The surface this nanobody covered on its target, a DUF4348 domain-containing protein from Bacteroidales, was made of strands bearing hydrophobic and aromatic side chains, together with loops rich in aspartate and glutamate. Everything said here about structures and binding comes from computed predictions, and none of it was measured.

The target sequence was: MLDNNKDNVNVIDSSLVDRPDEYSEDFNTFVEKFSREERFQMQRIKFPISVVVPDSEHEAMASMEEKISRYDWEQLDLTYDSTYLTRPYDQYYQVVRYKNDTAIVEIRGINNGIYADYYFALIDKKWYLVTLYEASF

The starting nanobody was: EVQLVESGGGLVQAGGSLRLSCAASGSKIRYNPVGWYRQAPGKQRVVVASISRVGLTDYSNSVKGRFTISRDNAKNTVYLQMNSLKPEDTAVYYCWLWRDFNSEYWGQGTQVTVSS

Predicted structure:
């Protein structure tokens, strides 16, 4: 009488995931739309947004920070797929790390100095971009 | 839609100076990394100088102390002041603007030739 976990998996129906008042917004679906649609992106950024850049000339210092207003913002494209691992220049991998109500889009170079973190917060069941961290290029 | 137009290149004697300009349109230089790269004959394009999103400047070791990058946000223009020029500075200089890892833009280049 083996059983039951396969049947329990079958109870999880995609129609239940479509009830927004019961579920937080799926990050992978969110970030694809966020990258593609400028108006949607503008609605999902906490302005003024912090940009943090390491100050390599003051090696012991923290980082320089600036706030970007809605009027200075230009669309950010975080599109990524496996072809980015084999393109001729600027190879990097992009992964999402989750911690509580935070998702971090981590970008790390392959044999280059690319390093960036894009911080998203889940607020009232919706994802928002809240901080950019970009090492010097 | 984004265009970067370099100017100010030319022929100059060693020890001389030039100032390069890069007028940007279709994207703002304020809060976007911008900079200058150069490519010598038969070599790869390499970074010369850059300005980060927050205004921090960085220079390659070969030009540090001789070159100064600056920008004028009102004119949407990036500059490279090149002093104490050497024959090894001979290259095509390219203006560069970066918005994100999918939105990177280059000018067509301006030739700098330093005679010995």
């Amino acid at each position: 009488m083996l059983d039951n976990n396969k049947d329990n998996v079958n109870v999880i129906d995609s129609s239940l995931v479509d009830r927004p008042d019961e579920y937080s917004e799926d990050f992978n679906t969110f970030v694809e739309k966020f990258s593609r649609e400028e108006r949607f992106q503008m609605q999902r950024i906490k302005f003024p947004i912090s940009v943090v850049v390491p100050d390599s000339e003051h090696e012991a210092m923290a980082s320089m920070e600036e706030k970007i207003s809605r009027y200075d913002w230009e669309q950010l494209d975080l599109t990524y797929d496996s072809t980015y691992l084999t393109r001729p220049y600027d190879q990097y991998y992009q992964v999402v790390r989750y911690k509580n109500d935070t998702a971090i889009v981590e970008i790390r170079g392959i044999n280059n100095g690319i390093y960036a973190d894009y911080y998203f917060a889940l607020i009232d069941k919706k994802w928002y971009l809240v901080t950019l961290y970009e090492a010097s290029f | 839609e984004v265009q970067l137009v370099e100017s100010g290149g030319g022929l100059v004697q060693a020890g001389g100076s030039l100032r390069l300009s890069c007028a940007a349109s279709g994207s703002k230089i304020r809060y976007n990394p911008v900079g200058w790269y150069r490519q010598a004959p038969g070599k790869q394009r390499v970074v010369v100088a850059s300005i980060s999103r927050v205004g921090l400047t960085d220079y390659s070791n070969s030009v540090k102390g001789r070159f100064t990058i600056s920008r004028d946000n009102a004119k949407n223009t990036v500059y490279l002041q090149m002093n104490s020029l050497k024959p090894e500075d001979t290259a095509v200089y390219y203006c560069w603007l970066w918005r994100d890892f999918n939105s990177e833009y280059w000018g067509q280049g301006t030739q700098v030739t330093v005679s010995s």

Residues are numbered sequentially along each chain, without an antibody scheme. At the outset, the binder's CDR1 met target Ile68 and Glu74, CDR2 rested on target Val51 and Val53, and CDR3 lay along the target loop from Glu74 to Thr79, also reaching Tyr92 and Ile107. Each variant was made from the best design so far, the incumbent.

The first substitution, S27E, replaced a CDR1 serine that hydrogen-bonded to target Glu74. Set against the incumbent, its predicted binding was judged far worse. No reliable bound arrangement emerged, probably because a hydrogen-bond donor had become a negative charge facing another.

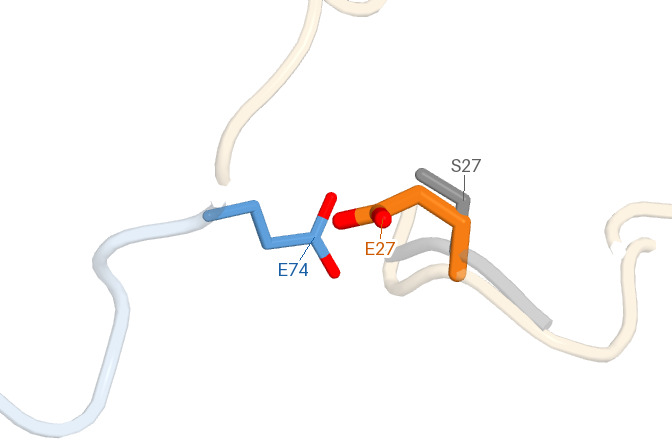
S27E is laid onto the earlier pose beside target Glu74, with the old side chain gray, the new one orange and the target blue. Only one of the repeated predictions is pictured each time, with dashes for its possible hydrogen bonds; the text follows the consensus of the predictions, so the two can differ.

V54A/F101Q changed a CDR2 valine that rested on target Val53 and a CDR3 phenylalanine that lay against target Tyr92 and Ile107. This variant was expected to bind more tightly, and it became the incumbent. Ala54 only grazed the target, while Gln101 packed against target Tyr80, Tyr92 and Gln94 and hydrogen-bonded to Gln94. Elsewhere, binder Tyr31 and Arg53 gained hydrogen bonds to target Asp72 and Glu134, respectively, and binder Asn102 lost one to target Tyr84. A polar partner for Gln94 and less bulk in CDR2 may both have helped, but their effects were not separated.

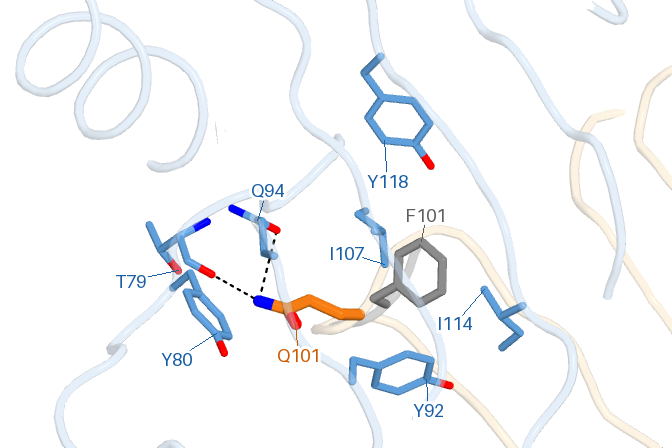
F101Q is shown among target Tyr80, Tyr92, Gln94 and Ile107.

P33I replaced the CDR1 proline that sat against target Phe137. In terms of predicted binding, the variant was severely impaired. It could not be placed on the target with any certainty, perhaps because a branched side chain needed more room than the site offered.

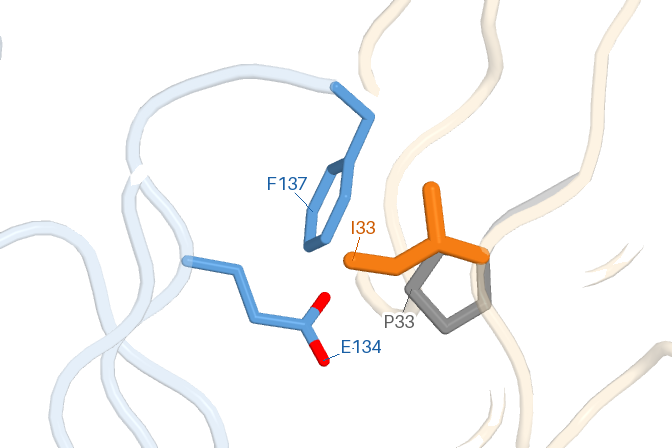
P33I is overlaid on the earlier pose near target Glu134 and Phe137.

W98Q removed a CDR3 tryptophan that hydrogen-bonded to target Tyr92 and nestled among Tyr92, Ile107, Ile114 and Ala116. Had it been adopted, the predicted hold on the target would have been far weaker. The complex was left undefined. Glutamine can donate a hydrogen bond, but presumably could not cover this hydrophobic patch as a broad ring did.

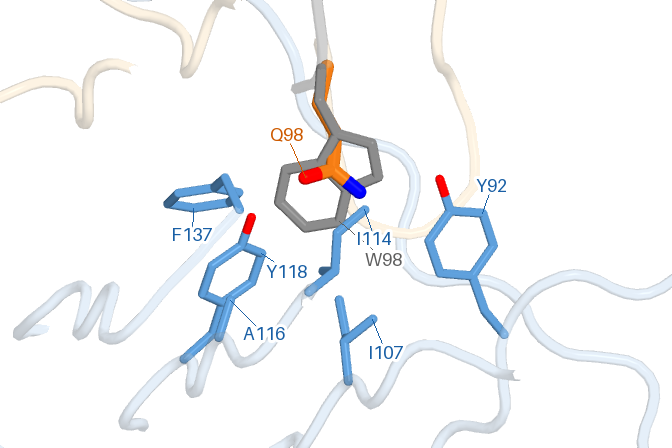
W98Q appears on the earlier pose with target Tyr92, Ile107, Ile114 and Ala116.

A54V/L56M restored valine where binder Ala54 skimmed target Val51, Met64, Glu66 and Glu134, and replaced a leucine touching target Val53. Compared with the incumbent, its computed binding was far worse, with no dependable interface. Crowding around CDR2 was a plausible cause, though either substitution could have been responsible.

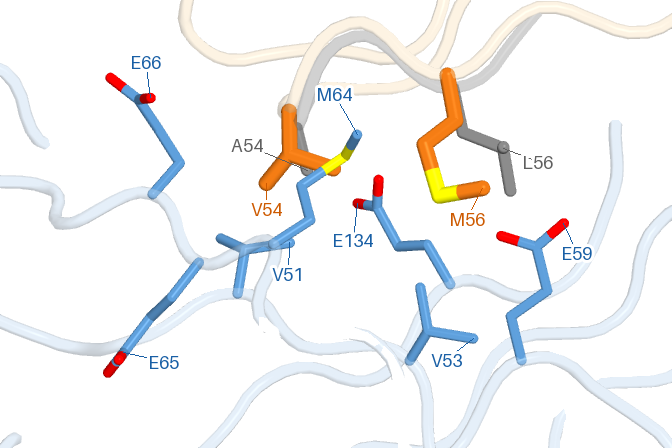
A54V/L56M is laid onto the earlier pose near target Val51, Val53, Met64 and Glu134.

R99N/D100Q altered neighbors in CDR3. Arg99 formed a salt bridge with target Glu74, while Asp100 lay against target Leu76 and Asp77 and hydrogen-bonded to the latter's backbone. The variant was expected to bind much less tightly, and its position on the target was uncertain. Losing the charge pair, disturbing the backbone bond, or both could explain that.

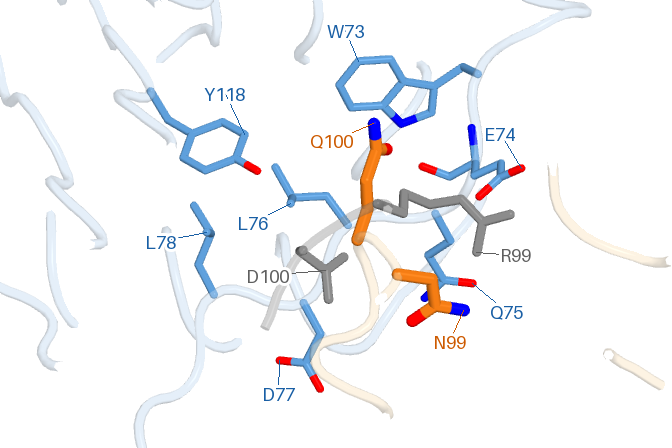
R99N/D100Q is shown along target Glu74, Gln75, Leu76 and Asp77.

R53L/S103I replaced a CDR2 arginine that touched target Val51 and Leu132 and formed a salt bridge with Glu134, along with a CDR3 serine that just brushed target Asp77. Modelled binding was greatly impaired, and no convincing complex formed. The missing salt bridge was a natural suspect, although the isoleucine may have contributed.

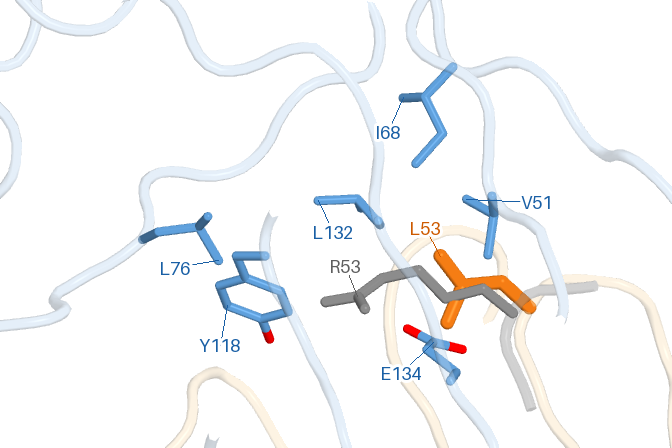
R53L sits on the earlier pose among target Val51, Leu132 and Glu134.

S27D/R53K changed the serine bonded to target Glu74 and the arginine paired with target Glu134. With this pair, the target was predicted to be held far more weakly. There were no trustworthy contacts to inspect. Aspartate may have been repelled by Glu74, and lysine, though still positive, lacks arginine's flat, hydrogen-bonding head.

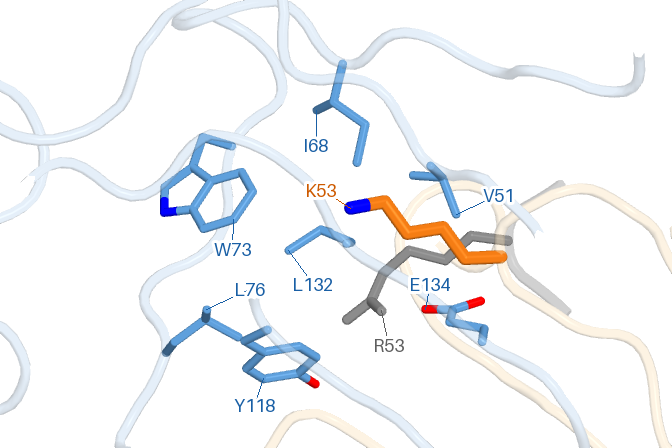
R53K is overlaid on the earlier pose near target Tyr118, Leu132 and Glu134.

S52D replaced a CDR2 serine in only light contact with target Glu134. Weighed against the incumbent, its predicted binding was judged much poorer. The binder found no clear placement, likely because the new carboxylate would have sat close to that of Glu134.

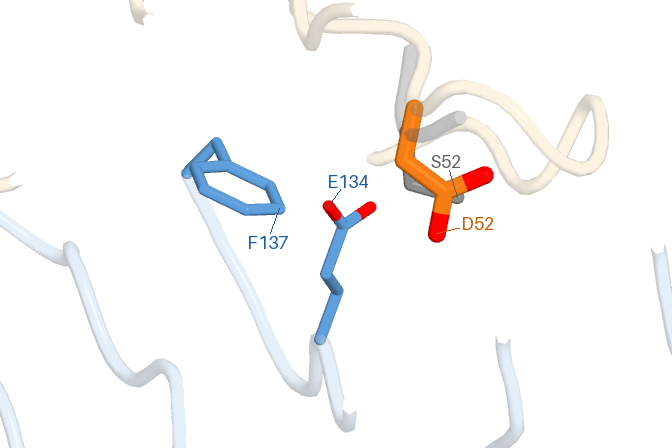
S52D appears on the earlier pose beside target Glu134 and Phe137.

P33G took away the proline ring that leaned on target Phe137. The variant was expected to bind far less tightly than the incumbent, and its bound geometry was unresolved. Glycine offers no side chain for packing and may have left the end of CDR1 too flexible.

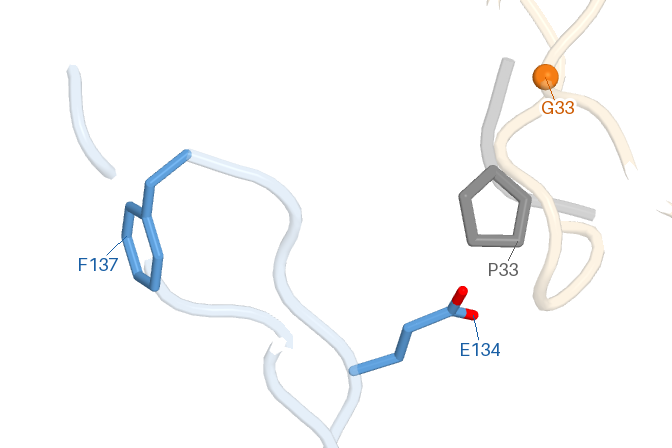
P33G is shown with target Glu134 and Phe137.

N102I replaced a CDR3 asparagine that hydrogen-bonded to the backbone of target Asp77 and Thr79 and to the Asp77 side chain. Its computed binding was badly impaired, with no credible complex. Isoleucine's side chain can make none of those bonds, so it probably left the target's polar groups without partners.

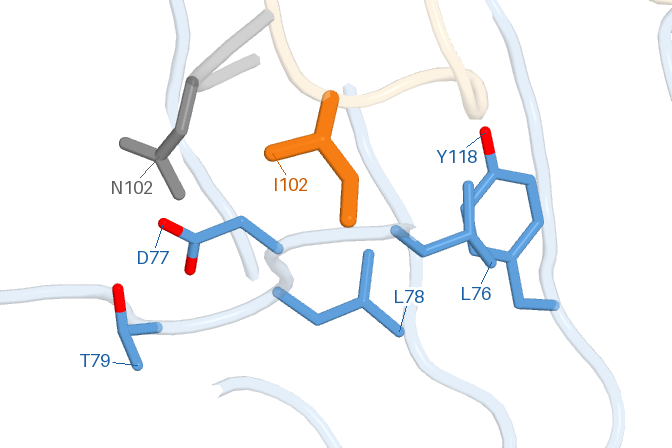
N102I is laid onto the earlier pose by target Asp77, Leu78 and Thr79.

S50F put an aromatic ring in place of a CDR2 serine that touched target Phe137. With this substitution, the target was predicted to be held more tightly, and it was carried forward. Phe50 settled against target Gly113. Binder Pro33 now reached target Ile114, while framework residues Tyr37 and Arg45 engaged target Asn112 and Tyr89, respectively. Binder Arg53 lost contact with target Leu132, and binder Arg99 lost a backbone bond to target Tyr118. The open space above a glycine probably suited a flat ring.

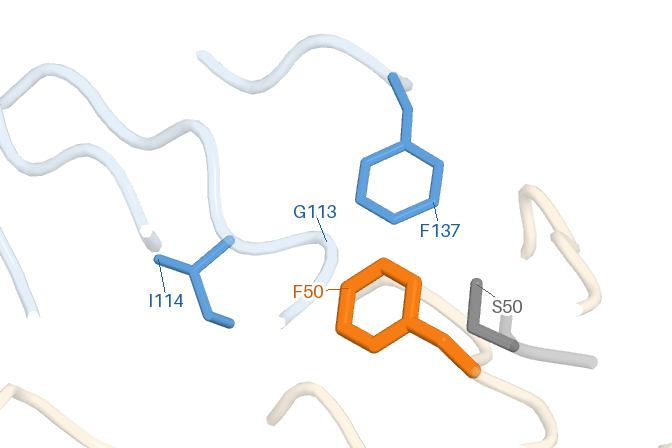
S50F is shown beside target Gly113, Ile114 and Phe137.

P33A replaced the CDR1 proline, which by then rested on target Ile114. Measured only by prediction against the incumbent, its binding was judged better, and it took over. Ala33 scarcely reached Ile114, but binder Arg53 packed against target Tyr118, and binder Arg99 gained hydrogen bonds to Tyr118 and the target's Gln75 backbone. Some CDR2 packing on target Val51, Glu134 and Ser136 was lost. Alanine may have let the loops resettle without isoleucine's bulk or glycine's looseness, although those two were tried before Phe50 was present.

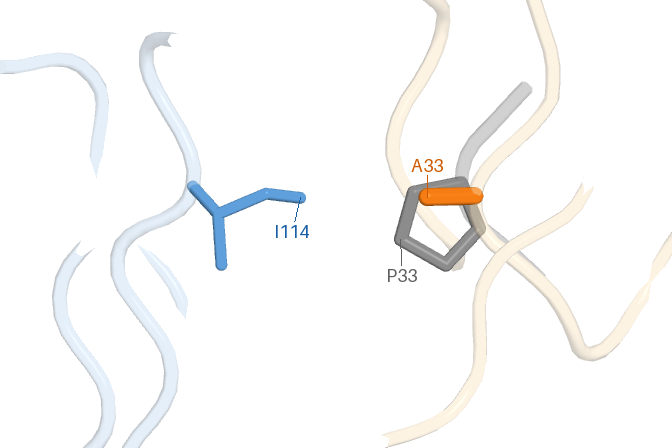
P33A is shown next to target Ile114.

R53Y replaced the arginine that now both packed against and hydrogen-bonded to target Tyr118 while keeping its salt bridge to target Glu134. The variant was expected to bind far more weakly, and no interface could be trusted. As with the leucine and lysine variants, the result suggested that this site favored arginine's combination of charge and shape.

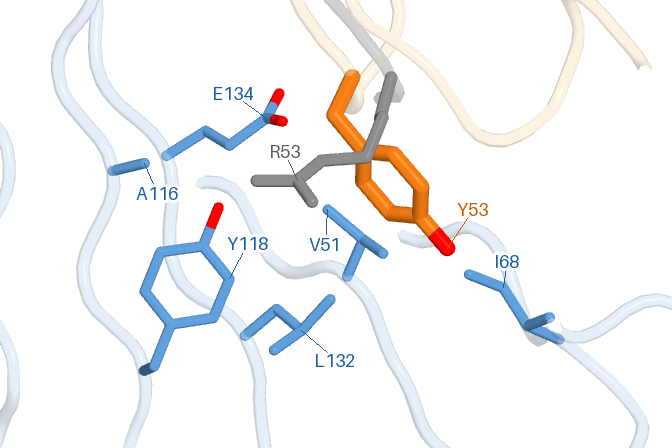
R53Y is overlaid on the earlier pose near target Tyr118, Leu132 and Glu134.

D100E lengthened the CDR3 aspartate that touched target Leu76 and bonded to the Asp77 backbone. Predicted binding was sharply impaired, leaving the binder's placement in doubt. Since the charge was unchanged, the backbone bond probably depended on aspartate's shorter reach.

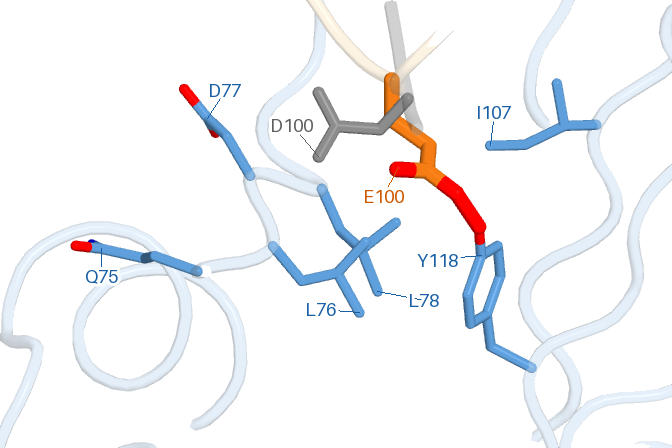
D100E is shown with target Leu76, Asp77 and Leu78.

D100K/N102L replaced the aspartate and asparagine that together gripped the target backbone at Asp77 and Thr79. Had the pair been adopted, the modelled hold would have been far weaker. No well-defined complex appeared. Neither new side chain can accept a hydrogen bond, which may explain the loss and would fit the single substitutions at these positions.

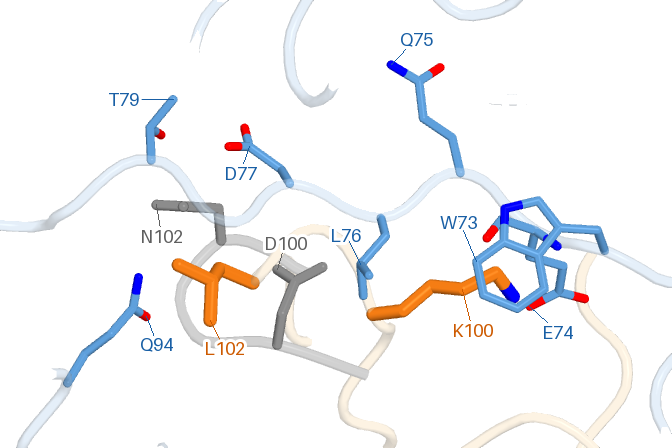
D100K/N102L appears on the earlier pose along target Leu76, Asp77 and Thr79.

A54H enlarged the CDR2 alanine whose backbone hydrogen-bonded to target Glu134. Against the incumbent, its predicted binding was judged worse, and it was not kept. His54 packed against target Val51, Val53 and Glu134 and hydrogen-bonded to Glu134, but binder Trp98 and Gln101 lost their bonds to target Tyr92 and Gln94. Extra bulk in CDR2 may have shifted the binder at CDR3's expense.

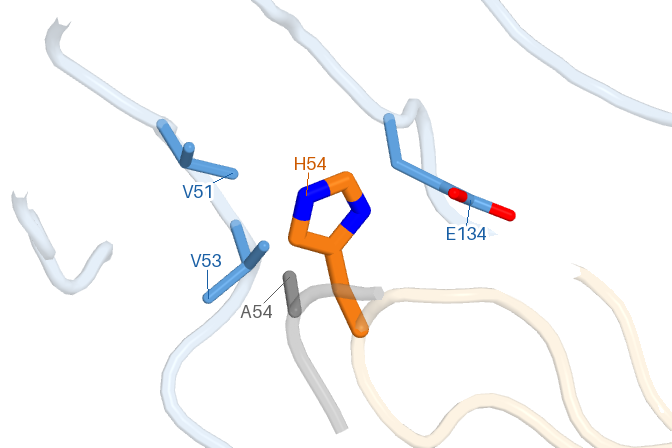
A54H is shown among target Val51, Val53 and Glu134.

The best design overall carried P33A/S50F/V54A/F101Q. It was predicted to bind far better than the start, with a confidently modelled interface.

Its sequence was: EVQLVESGGGLVQAGGSLRLSCAASGSKIRYNAVGWYRQAPGKQRVVVAFISRAGLTDYSNSVKGRFTISRDNAKNTVYLQMNSLKPEDTAVYYCWLWRDQNSEYWGQGTQVTVSS

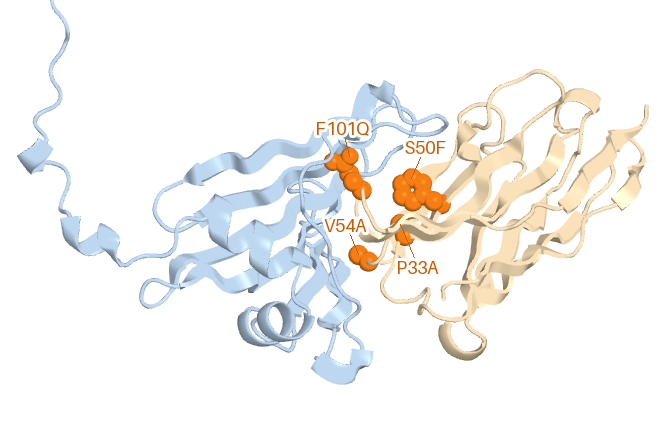
The final complex shows the target in pale blue and the binder in pale orange, with side chains that differ from the start as orange spheres.

So what did this target want from a binder? The predictions favored arginines at binder positions 53 and 99, paired with target Glu134 and Glu74, and the short polar side chains of binder Asp100 and Asn102 along the target backbone at Asp77 and Thr79. They favored aromatic rings around target Ile114, supplied by binder Trp98 and Phe50, and alanine at binder position 33. A small Ala54 and a Gln101 bonded to target Gln94 were favored as a pair.

The predictions argued against acids at binder positions 27 and 52, where serines faced target glutamates, against bulk at 33 or 54, and against glycine at 33. They also discouraged trading hydrogen-bonding side chains for hydrophobic ones along the target's acidic loop, where even one extra methylene at binder position 100 was expected to cost a great deal.